Target, the bacterial large ribosomal subunit protein uL23: MAAFHYADVLIQPHLSEKSNDLMLNEGKYVFQVSVNATKLDVARAIKERFNVDVVEVNIINLPRKKKRVGRHEYMKNKRRKAIIALAEGQRIAELTEAV

Starting antibody Fv: VH: QVQLQESGAELVRPGASVKLSCKASGYTFTRAWMNWVKQRPGQGLEWIGNINTRSGYTNYNQKFKDKATLTVDKSSNTAYIQLSSPTSEDSAVYYCTRTEGREAYWGQGTTLTVSA VL: DIQLTQSPALMSASPGEKVTMTCSASSSVFYMYWYQQKPRSSPKPWIYLTSNLASGVPARFSGSGSGTSYSLTISSMEAEDAATYYCQQQRISGKTFGGGTKLELK

Structure prediction before any mutation:
């Protein structure tokens, strides 16, 4: 695959009361992202999807969850979140209006 | 057009609290952070902190956390910096600055002189 | 805290000379911003998001870099370019200026 596509990086916005407070008070947004996404991948994906400029990315690797199928125990795939900060004066209106 | 109008020059005695203002026009005040920057004579720029003009949430440079208090008055579109217990080291030009879109805007600066 | 180190602190250039100054960050940032300041004047936005010229900035200026290493270049020095240039990183929670590069006309 030669072309970049943001959907390979951004899985979904993470919307909760805590993440909404980050958006409104600190100008930070939370997304679930690909487990292989780097900070640069996330910044590019946000720029491509929303046409905004990212100045900071913090990655959170979530603990793996156990899954039981029959008598077998498995570890679910890793999950990754990114907390992003936009350049001052920029917003992702789609996310702020949904609140 | 975005404009930032800062208050006039101040001359204060050591220890006399002072409050400087920055009145904003030409944009929606509550959509941006307001920043404050210090510059002593002949020296470089120091970021003091910023304030989210919608929520009042603040971030401070640790150096200034016990010196400066940032506030806003949304009804007058004005941001404030209050300096506690000024000393001669607080004598400087204080700028307010913000970004609208992808361009930064700066006030003209307020000269504060703290004299014995 | 991200510290910015500008180099050189002082430099001179003749009209027509190419000028390059640098800004080094103590840890990686996504973008660098540059300001021009002349005596008795407020700083003027000069370059934003590493490489974009602010309104009214002559095309002879350019910015480049990534990670921890950034530069401002003047392709051909003019007298009006004599000023002090500051770099800045702009994380919302903690911004930092470099110490400045004073550029003088030779």
């Amino acid at each position: 695959m030669a072309a970049f596509h943001y959907a390979d990086v951004l899985i979904q916005p993470h919307l909760s009361e805590k993440s909404n407070d980050l958006m409104l008070n600190e100008g930070k947004y939370v997304f679930q992202v690909s487990v292989n996404a780097t900070k640069l991948d996330v910044a590019r994906a946000i720029k491509e999807r929303f046409n905004v400029d990212v100045v900071e990315v913090n990655i959170i690797n979530l603990p793996r969850k156990k899954k039981r199928v029959g008598r077998h125990e498995y570890m679910k795939n890793k999950r990754r979140k990114a907390i992003i900060a936009l350049a001052e004066g920029q917003r992702i209106a789609e996310l702020t209006e949904a609140v | 057009q975005v404009q930032l109008q800062e208050s006039g020059a101040e001359l204060v005695r050591p220890g006399a609290s002072v409050k400087l203002s920055c009145k904003a026009s030409g944009y929606t005040f509550t959509r941006a952070w307001m920043n404050w920057v210090k510059q002593r004579p002949g020296q470089g720029l120091e970021w003091i902190g910023n304030i989210n003009t919608r929520s009042g949430y603040t971030n401070y440079n640790q150096k200034f956390k016990d010196k400066a208090t940032l506030t806003v008055d949304k009804s007058s579109n004005t941001a404030y910096i209050q300096l506690s217990s000024p000393t001669s080291e607080d004598s400087a030009v204080y700028y307010c600055t913000r970004t609208e879109g992808r361009e930064a805007y700066w006030g003209q600066g307020t000269t504060l002189t703290v004299s014995a | 805290d991200i510290q910015l180190t500008q180099s050189p602190a002082l430099m001179s250039a003749s009209p027509g000379e190419k000028v390059t100054m640098t800004c080094s960050a103590s840890s990686s940032v996504f973008y660098m911003y540059w300001y021009q300041q002349k005596p008795r004047s407020s700083p003027k936005p000069w370059i934003y998001l590493t490489s974009n010229l602010a309104s009214g900035v002559p095309a002879r200026f350019s910015g480049s870099g990534s990670g921890t290493s950034y530069s401002l270049t003047i392709s051909s020095m003019e007298a009006e370019d004599a000023a002090t240039y500051y770099c800045q990183q702009q994380r919302i929670s903690g911004k930092t200026f470099g110490g400045g590069t004073k550029l003088e006309l030779k």

The site spanned target residues M23 to Y29, the helical K39, L40 and A43, the stretch from D53 to V57, and A85 to R91, with T96 alongside. Numbering is sequential along each chain, and binder residues are marked VH or VL. Every structure and effect described here was computed, and none was measured.

The first step was VH N35->K, replacing a CDR-H1 asparagine that hydrogen-bonded to target E88. The mutation was expected to weaken the complex and was dropped. No reliable pose emerged. Lysine complements glutamate in charge, but may have been too long for this position.

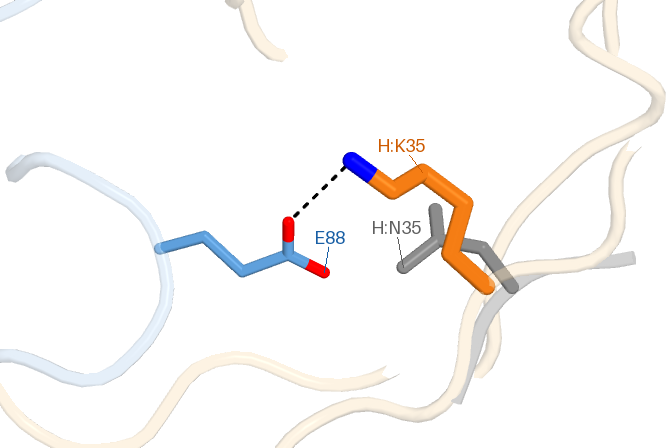
VH N35->K beside target E88, with the old side chain gray, the new one orange and the target blue. Throughout, dashed lines are the polar contacts of just the one model drawn; only those that persist from model to model count as bonds in the text.

Step 2 combined VL F30->V and VL Y31->F in CDR-L1. F30 lay against target K39, L40, A43 and V55 to V57, and Y31 against target D53. Predicted affinity fell sharply, and the starting design stayed. The binder could not be placed confidently. Valine would cover less of the largely nonpolar patch and phenylalanine lacks a hydroxyl to offer D53, so either could have contributed.

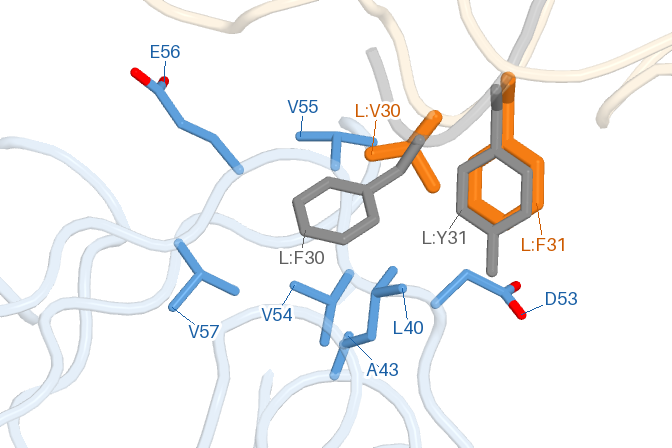
VL F30->V and Y31->F with target L40, A43 and D53 to V57.

Step 3 paired VH R102->N with VL G94->P. The CDR-H3 arginine formed a salt bridge with target D53, though it also sat near target K47; the glycine had no steady contact. The pair was predicted to bind far worse and was set aside. With no trustworthy pose, the missing charge and a stiffened CDR-L3 both remained possible causes.

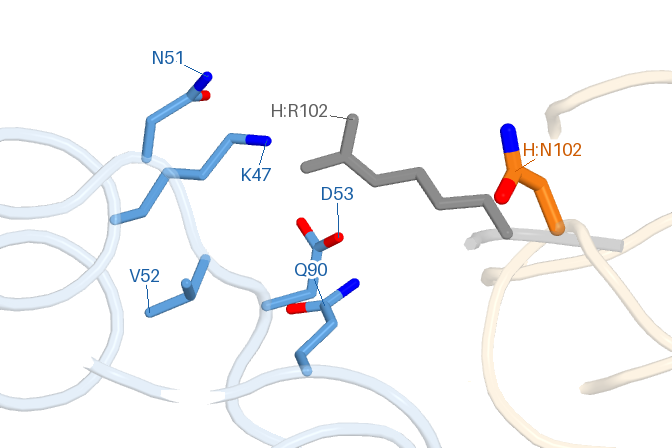
VH R102->N laid onto the earlier pose, near target K47, D53 and Q90.

In step 4, VH G101->F replaced a glycine that grazed target E88 and Q90, while VL Y31->K replaced the ring on target D53. The variant was expected to bind much less avidly and was not kept. Its placement was uncertain, and added bulk in CDR-H3 could not be separated from the lost tyrosine.

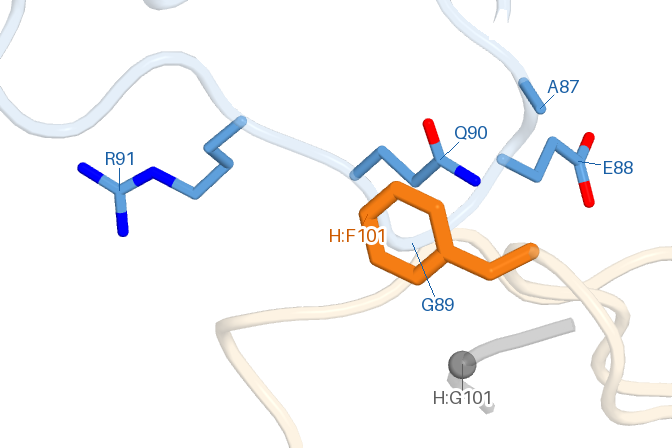
VH G101->F laid onto the earlier pose, beside target A87 to R91.

Step 5 made VH R31->Y in CDR-H1 and VH R54->L in CDR-H2. Both arginines sat close to target R91. Carrying the pair, the binder improved in predicted binding and became the best design so far. Y31 packed against target R91, while L54 had no steady contact. Relief of like-charge repulsion was a likely reason, perhaps helped by the new ring, though neither mutation was tested alone.

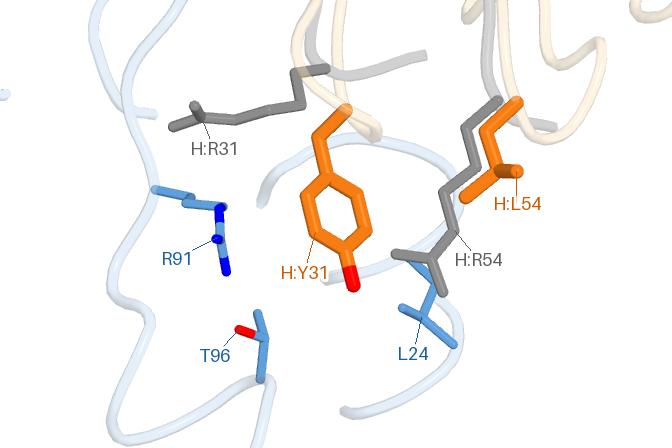
VH R31->Y and R54->L with target L24, R91 and T96.

Step 6 was VL Q90->A, at a CDR-L3 position that only brushed target V55. The binder was modelled as looser than the best design so far, so glutamine stayed. Alanine made the same faint contact, leaving the loss unexplained by the interface. The glutamine may have supported its own loop.

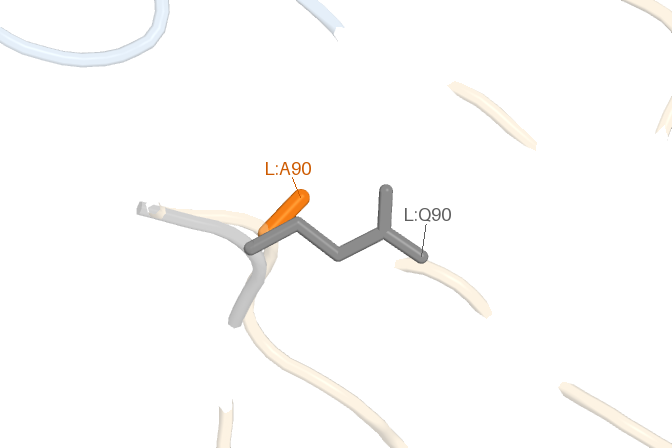
VL Q90->A, with no target residue close enough to be drawn.

Step 7, VH E100->D, shortened a CDR-H3 side chain with no steady target contact. It was expected to leave the complex about as strong and was not adopted. D100 made a backbone hydrogen bond to target Q90, and VL R91 gained a salt bridge with target E56, but these evidently brought little net benefit.

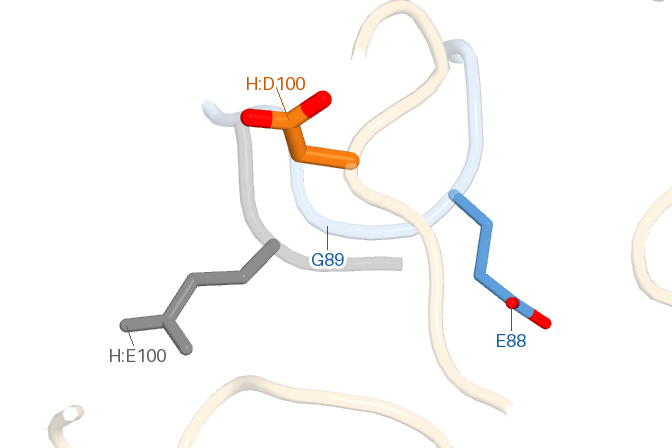
VH E100->D near target E88 and G89.

Step 8 joined VH G101->R, at the glycine skimming target E88 to Q90, with VL F30->H, at the ring on the patch around target L40. Computed affinity dropped steeply, and both were discarded. No dependable pose was found. Histidine's polarity plausibly suited that patch poorly, but the long arginine could also have interfered.

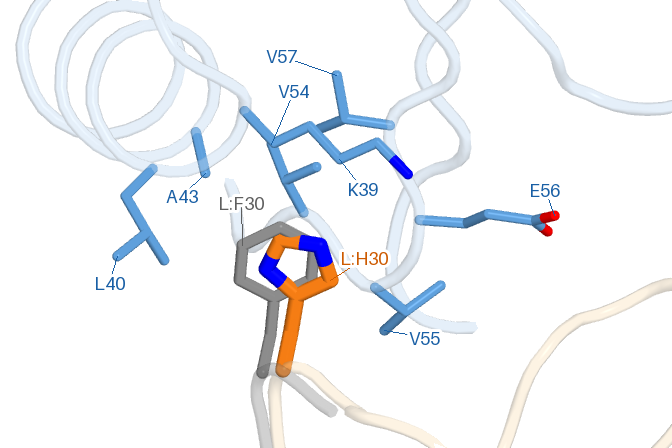
VL F30->H with target K39, L40, A43 and V54 to V57.

Step 9 was VH Y57->R. This CDR-H2 tyrosine packed against target N25 and E26 and hydrogen-bonded to E26. Against the best design so far, the prediction was worse, and tyrosine stayed. Arginine kept the packing and formed salt bridges with target D21 and E26, and VL R91 again paired with target E56. However, VH N52 lost its hydrogen bond to the backbone of target L24. Exposed salt bridges may have been poor compensation for a rigid ring and that bond.

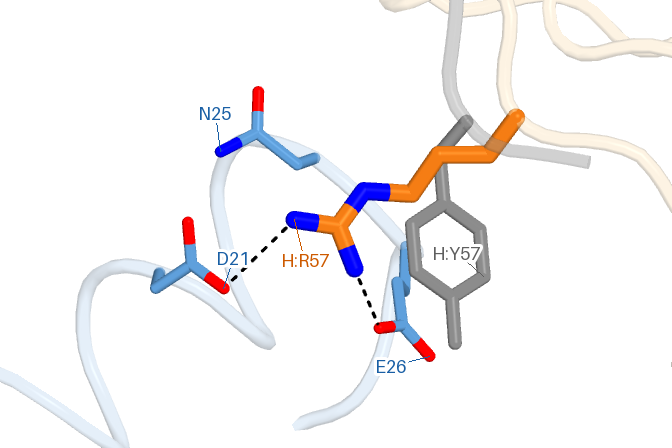
VH Y57->R with target D21, N25 and E26.

Step 10 tried VH G101->D alone, again at the glycine beside target E88 to Q90. The binder was expected to bind about as avidly as before, and the mutation was not carried forward. Aspartate made no steady contact. Glycine was therefore apparently not essential, although this did not show whether larger residues would fit.

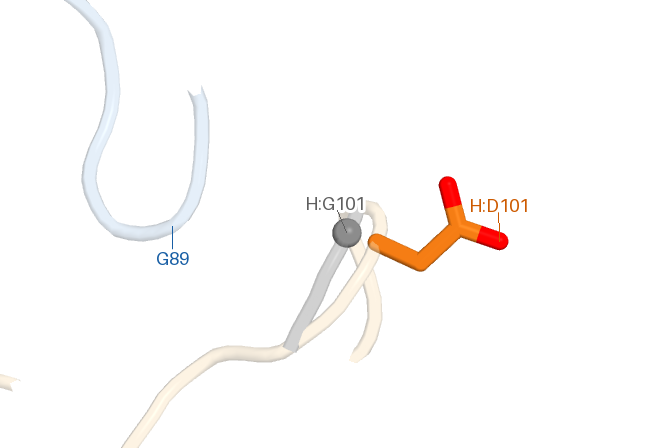
VH G101->D beside target G89.

Step 11 combined VH Y31->N with VL R91->A, whose old side chains rested on target R91 and target E56, respectively. With both, predicted binding was impaired, and neither was kept. N31 had no steady contact, A91 only grazed target V55 and E56, and VH N52 lost its bond to the target L24 backbone. Shortening either side chain could have cost useful packing.

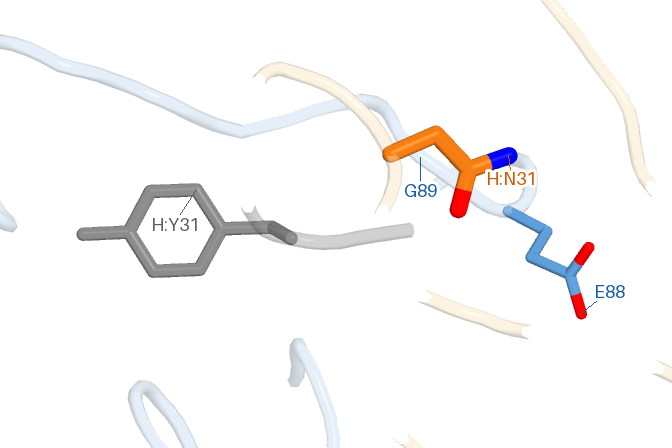
VH Y31->N with the old binder laid onto the new pose, near target E88 and G89.

Step 12 introduced VH S55->Y, where serine touched target N25, and VL K95->Y, where lysine formed a salt bridge with target E88. The binder was predicted to be far looser, and the pair was dropped. The model settled on no convincing pose. Crowding at N25 and the loss of a charge partner for E88 were both plausible.

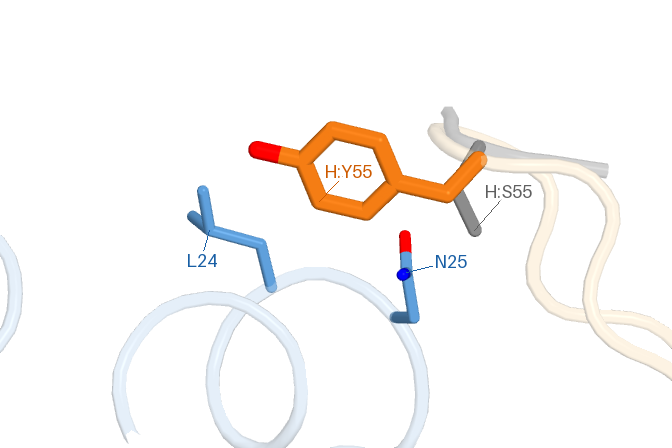
VH S55->Y laid onto the earlier pose, beside target L24 and N25.

Step 13, VL F30->Y, added a hydroxyl to the ring covering target K39, L40, A43 and V55 to V57. It was expected to weaken the complex, so phenylalanine stayed. Tyrosine still reached target L40, A43, V55 and V57, but no longer K39 or E56. Together with the valine and histidine variants, this suggested a preference for a large, wholly nonpolar ring.

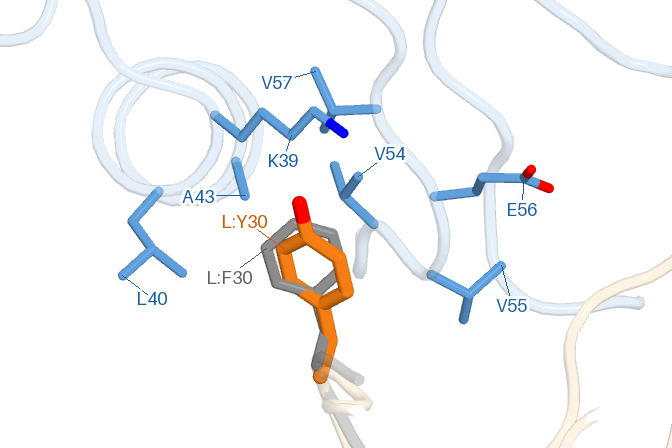
VL F30->Y with target K39, L40, A43 and V54 to V57.

Step 14 was VL L49->Y, at a CDR-L2 leucine resting against target D53. Predicted affinity decreased greatly, and leucine was retained. There was no credible pose to inspect, but the larger ring may not have fitted beside D53.

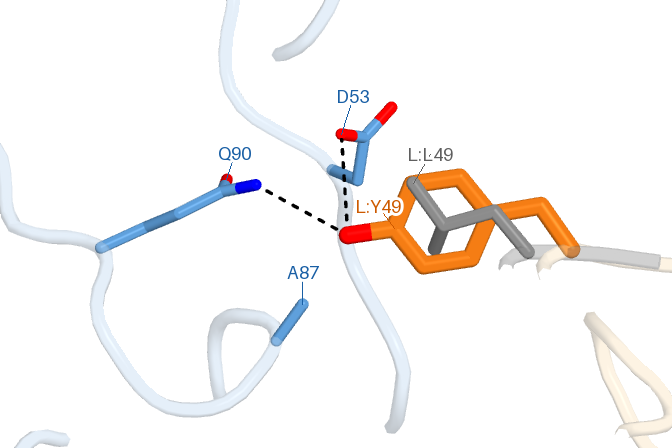
VL L49->Y with target D53, A87 and Q90.

Step 15, VH N52->F, replaced a CDR-H2 asparagine that hydrogen-bonded to the backbone of target L24 and N25. The variant was predicted to bind better and became the best design so far. F52 packed along target L24 to G27. VH Y31 gained packing on target M23 and hydrogen bonds to its backbone and to target Y29, while VH Y57 lost contact with target N25. Broad coverage by the ring, with a better-seated Y31, probably outweighed the lost bonds.

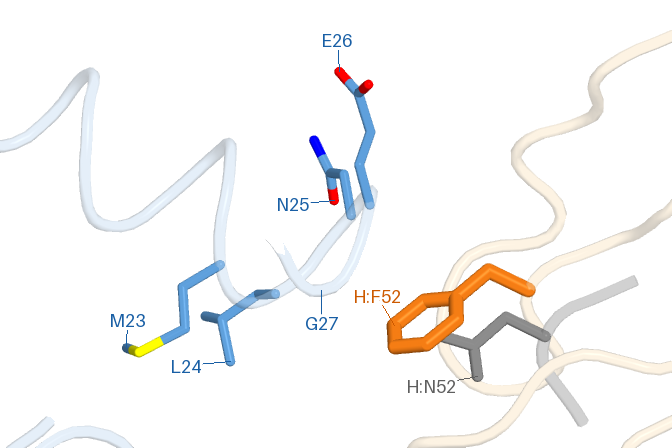
VH N52->F against target M23 to G27.

Step 16 made VH Y31->R and VH F52->M. Y31 had been touching target M23, G27, Y29, R91 and T96, and F52 target L24 to G27. The binder was expected to bind less avidly, and both rings were kept. The replacements made only glancing contacts. VH L54 also lost its packing on target L24, VL I92 its packing on target A85, and VL S93 its backbone bond to target E56. Flexible side chains seemed to seat the binder less well, though their shares were unknown.

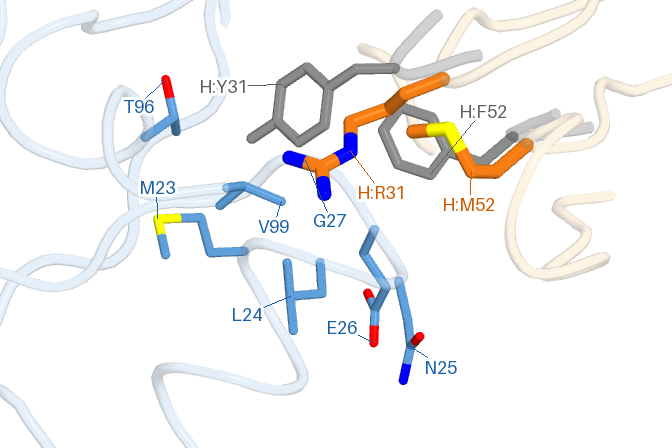
VH Y31->R and F52->M with target M23 to G27, T96 and V99.

Step 17 combined VH L54->G and VH Y57->G, removing side chains that lay on target L24 and E26, respectively. Modelled binding was severely impaired, and the pair was rejected. Neither glycine made steady contact, and VH Y31 lost its hold on target M23 and G27. Lost packing and a floppier CDR-H2 may have unsettled the neighbouring loop too.

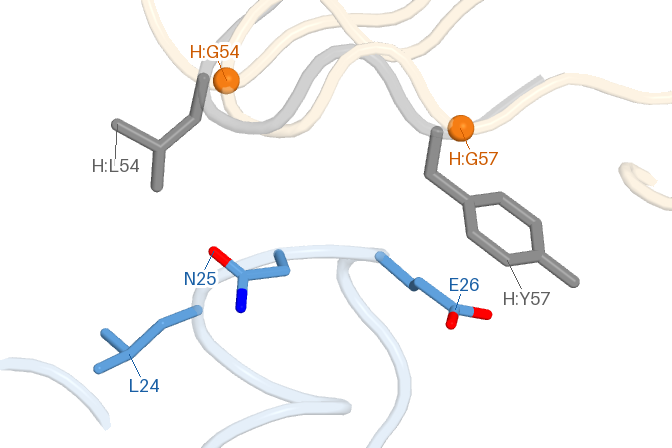
VH L54->G and Y57->G with target L24, N25 and E26.

Step 18 paired VL L49->N, at the leucine on target D53, with VL S93->T, at a serine bonded to target E56 through both backbone and side chain. The binder was predicted to be much looser, and neither was adopted. N49 hydrogen-bonded to target D53 in place of packing, while T93 kept one bond to target E56 but lost the backbone one. Either change could have been responsible, and the contacts hardly explained the size of the drop.

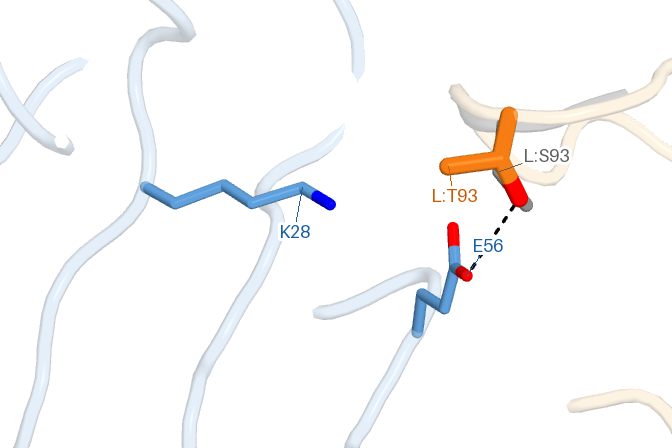
VL S93->T with target K28 and E56.

The best design overall came from step 15. It carried VH R31->Y, N52->F and R54->L, had a confidently modelled interface, and was predicted to bind far better than the start.

Its sequence: VH: QVQLQESGAELVRPGASVKLSCKASGYTFTYAWMNWVKQRPGQGLEWIGNIFTLSGYTNYNQKFKDKATLTVDKSSNTAYIQLSSPTSEDSAVYYCTRTEGREAYWGQGTTLTVSA VL: DIQLTQSPALMSASPGEKVTMTCSASSSVFYMYWYQQKPRSSPKPWIYLTSNLASGVPARFSGSGSGTSYSLTISSMEAEDAATYYCQQQRISGKTFGGGTKLELK

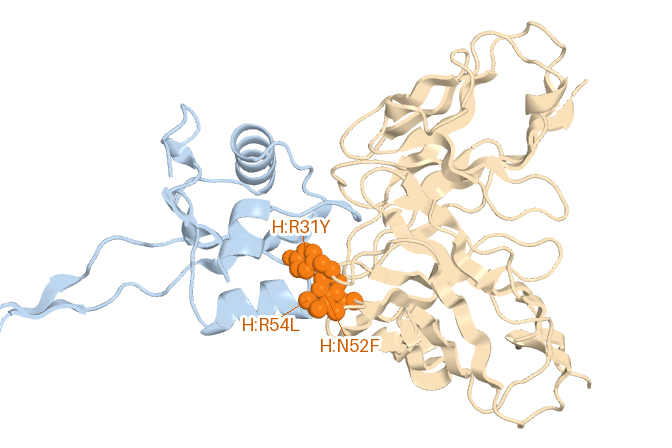
The final complex, with the target pale blue, the binder pale orange and the side chains that differ from the start as orange spheres.

The predictions favor aromatic and nonpolar coverage of target M23 to G27: phenylalanine at VH 52, tyrosine at VH 57, and, on the evidence of paired mutations, tyrosine at VH 31 and leucine at VH 54. On the patch around target L40, A43, V55 and V57, they favor phenylalanine at VL 30, where even an added hydroxyl was costly.

The target's acidic residues were best served by the partners already present. E88 met VH W33, VH N35 and VL K95; E56 met VL R91, I92 and S93; and D53 met VL Y31 and L49. VL Q90 appeared worth keeping despite little contact, whereas VH 100 and 101 each tolerated aspartate. The predictions argue against arginines near target R91, lysine at VH 35, tyrosine at VL 49, and trading well-packed side chains for new salt bridges or hydrogen bonds.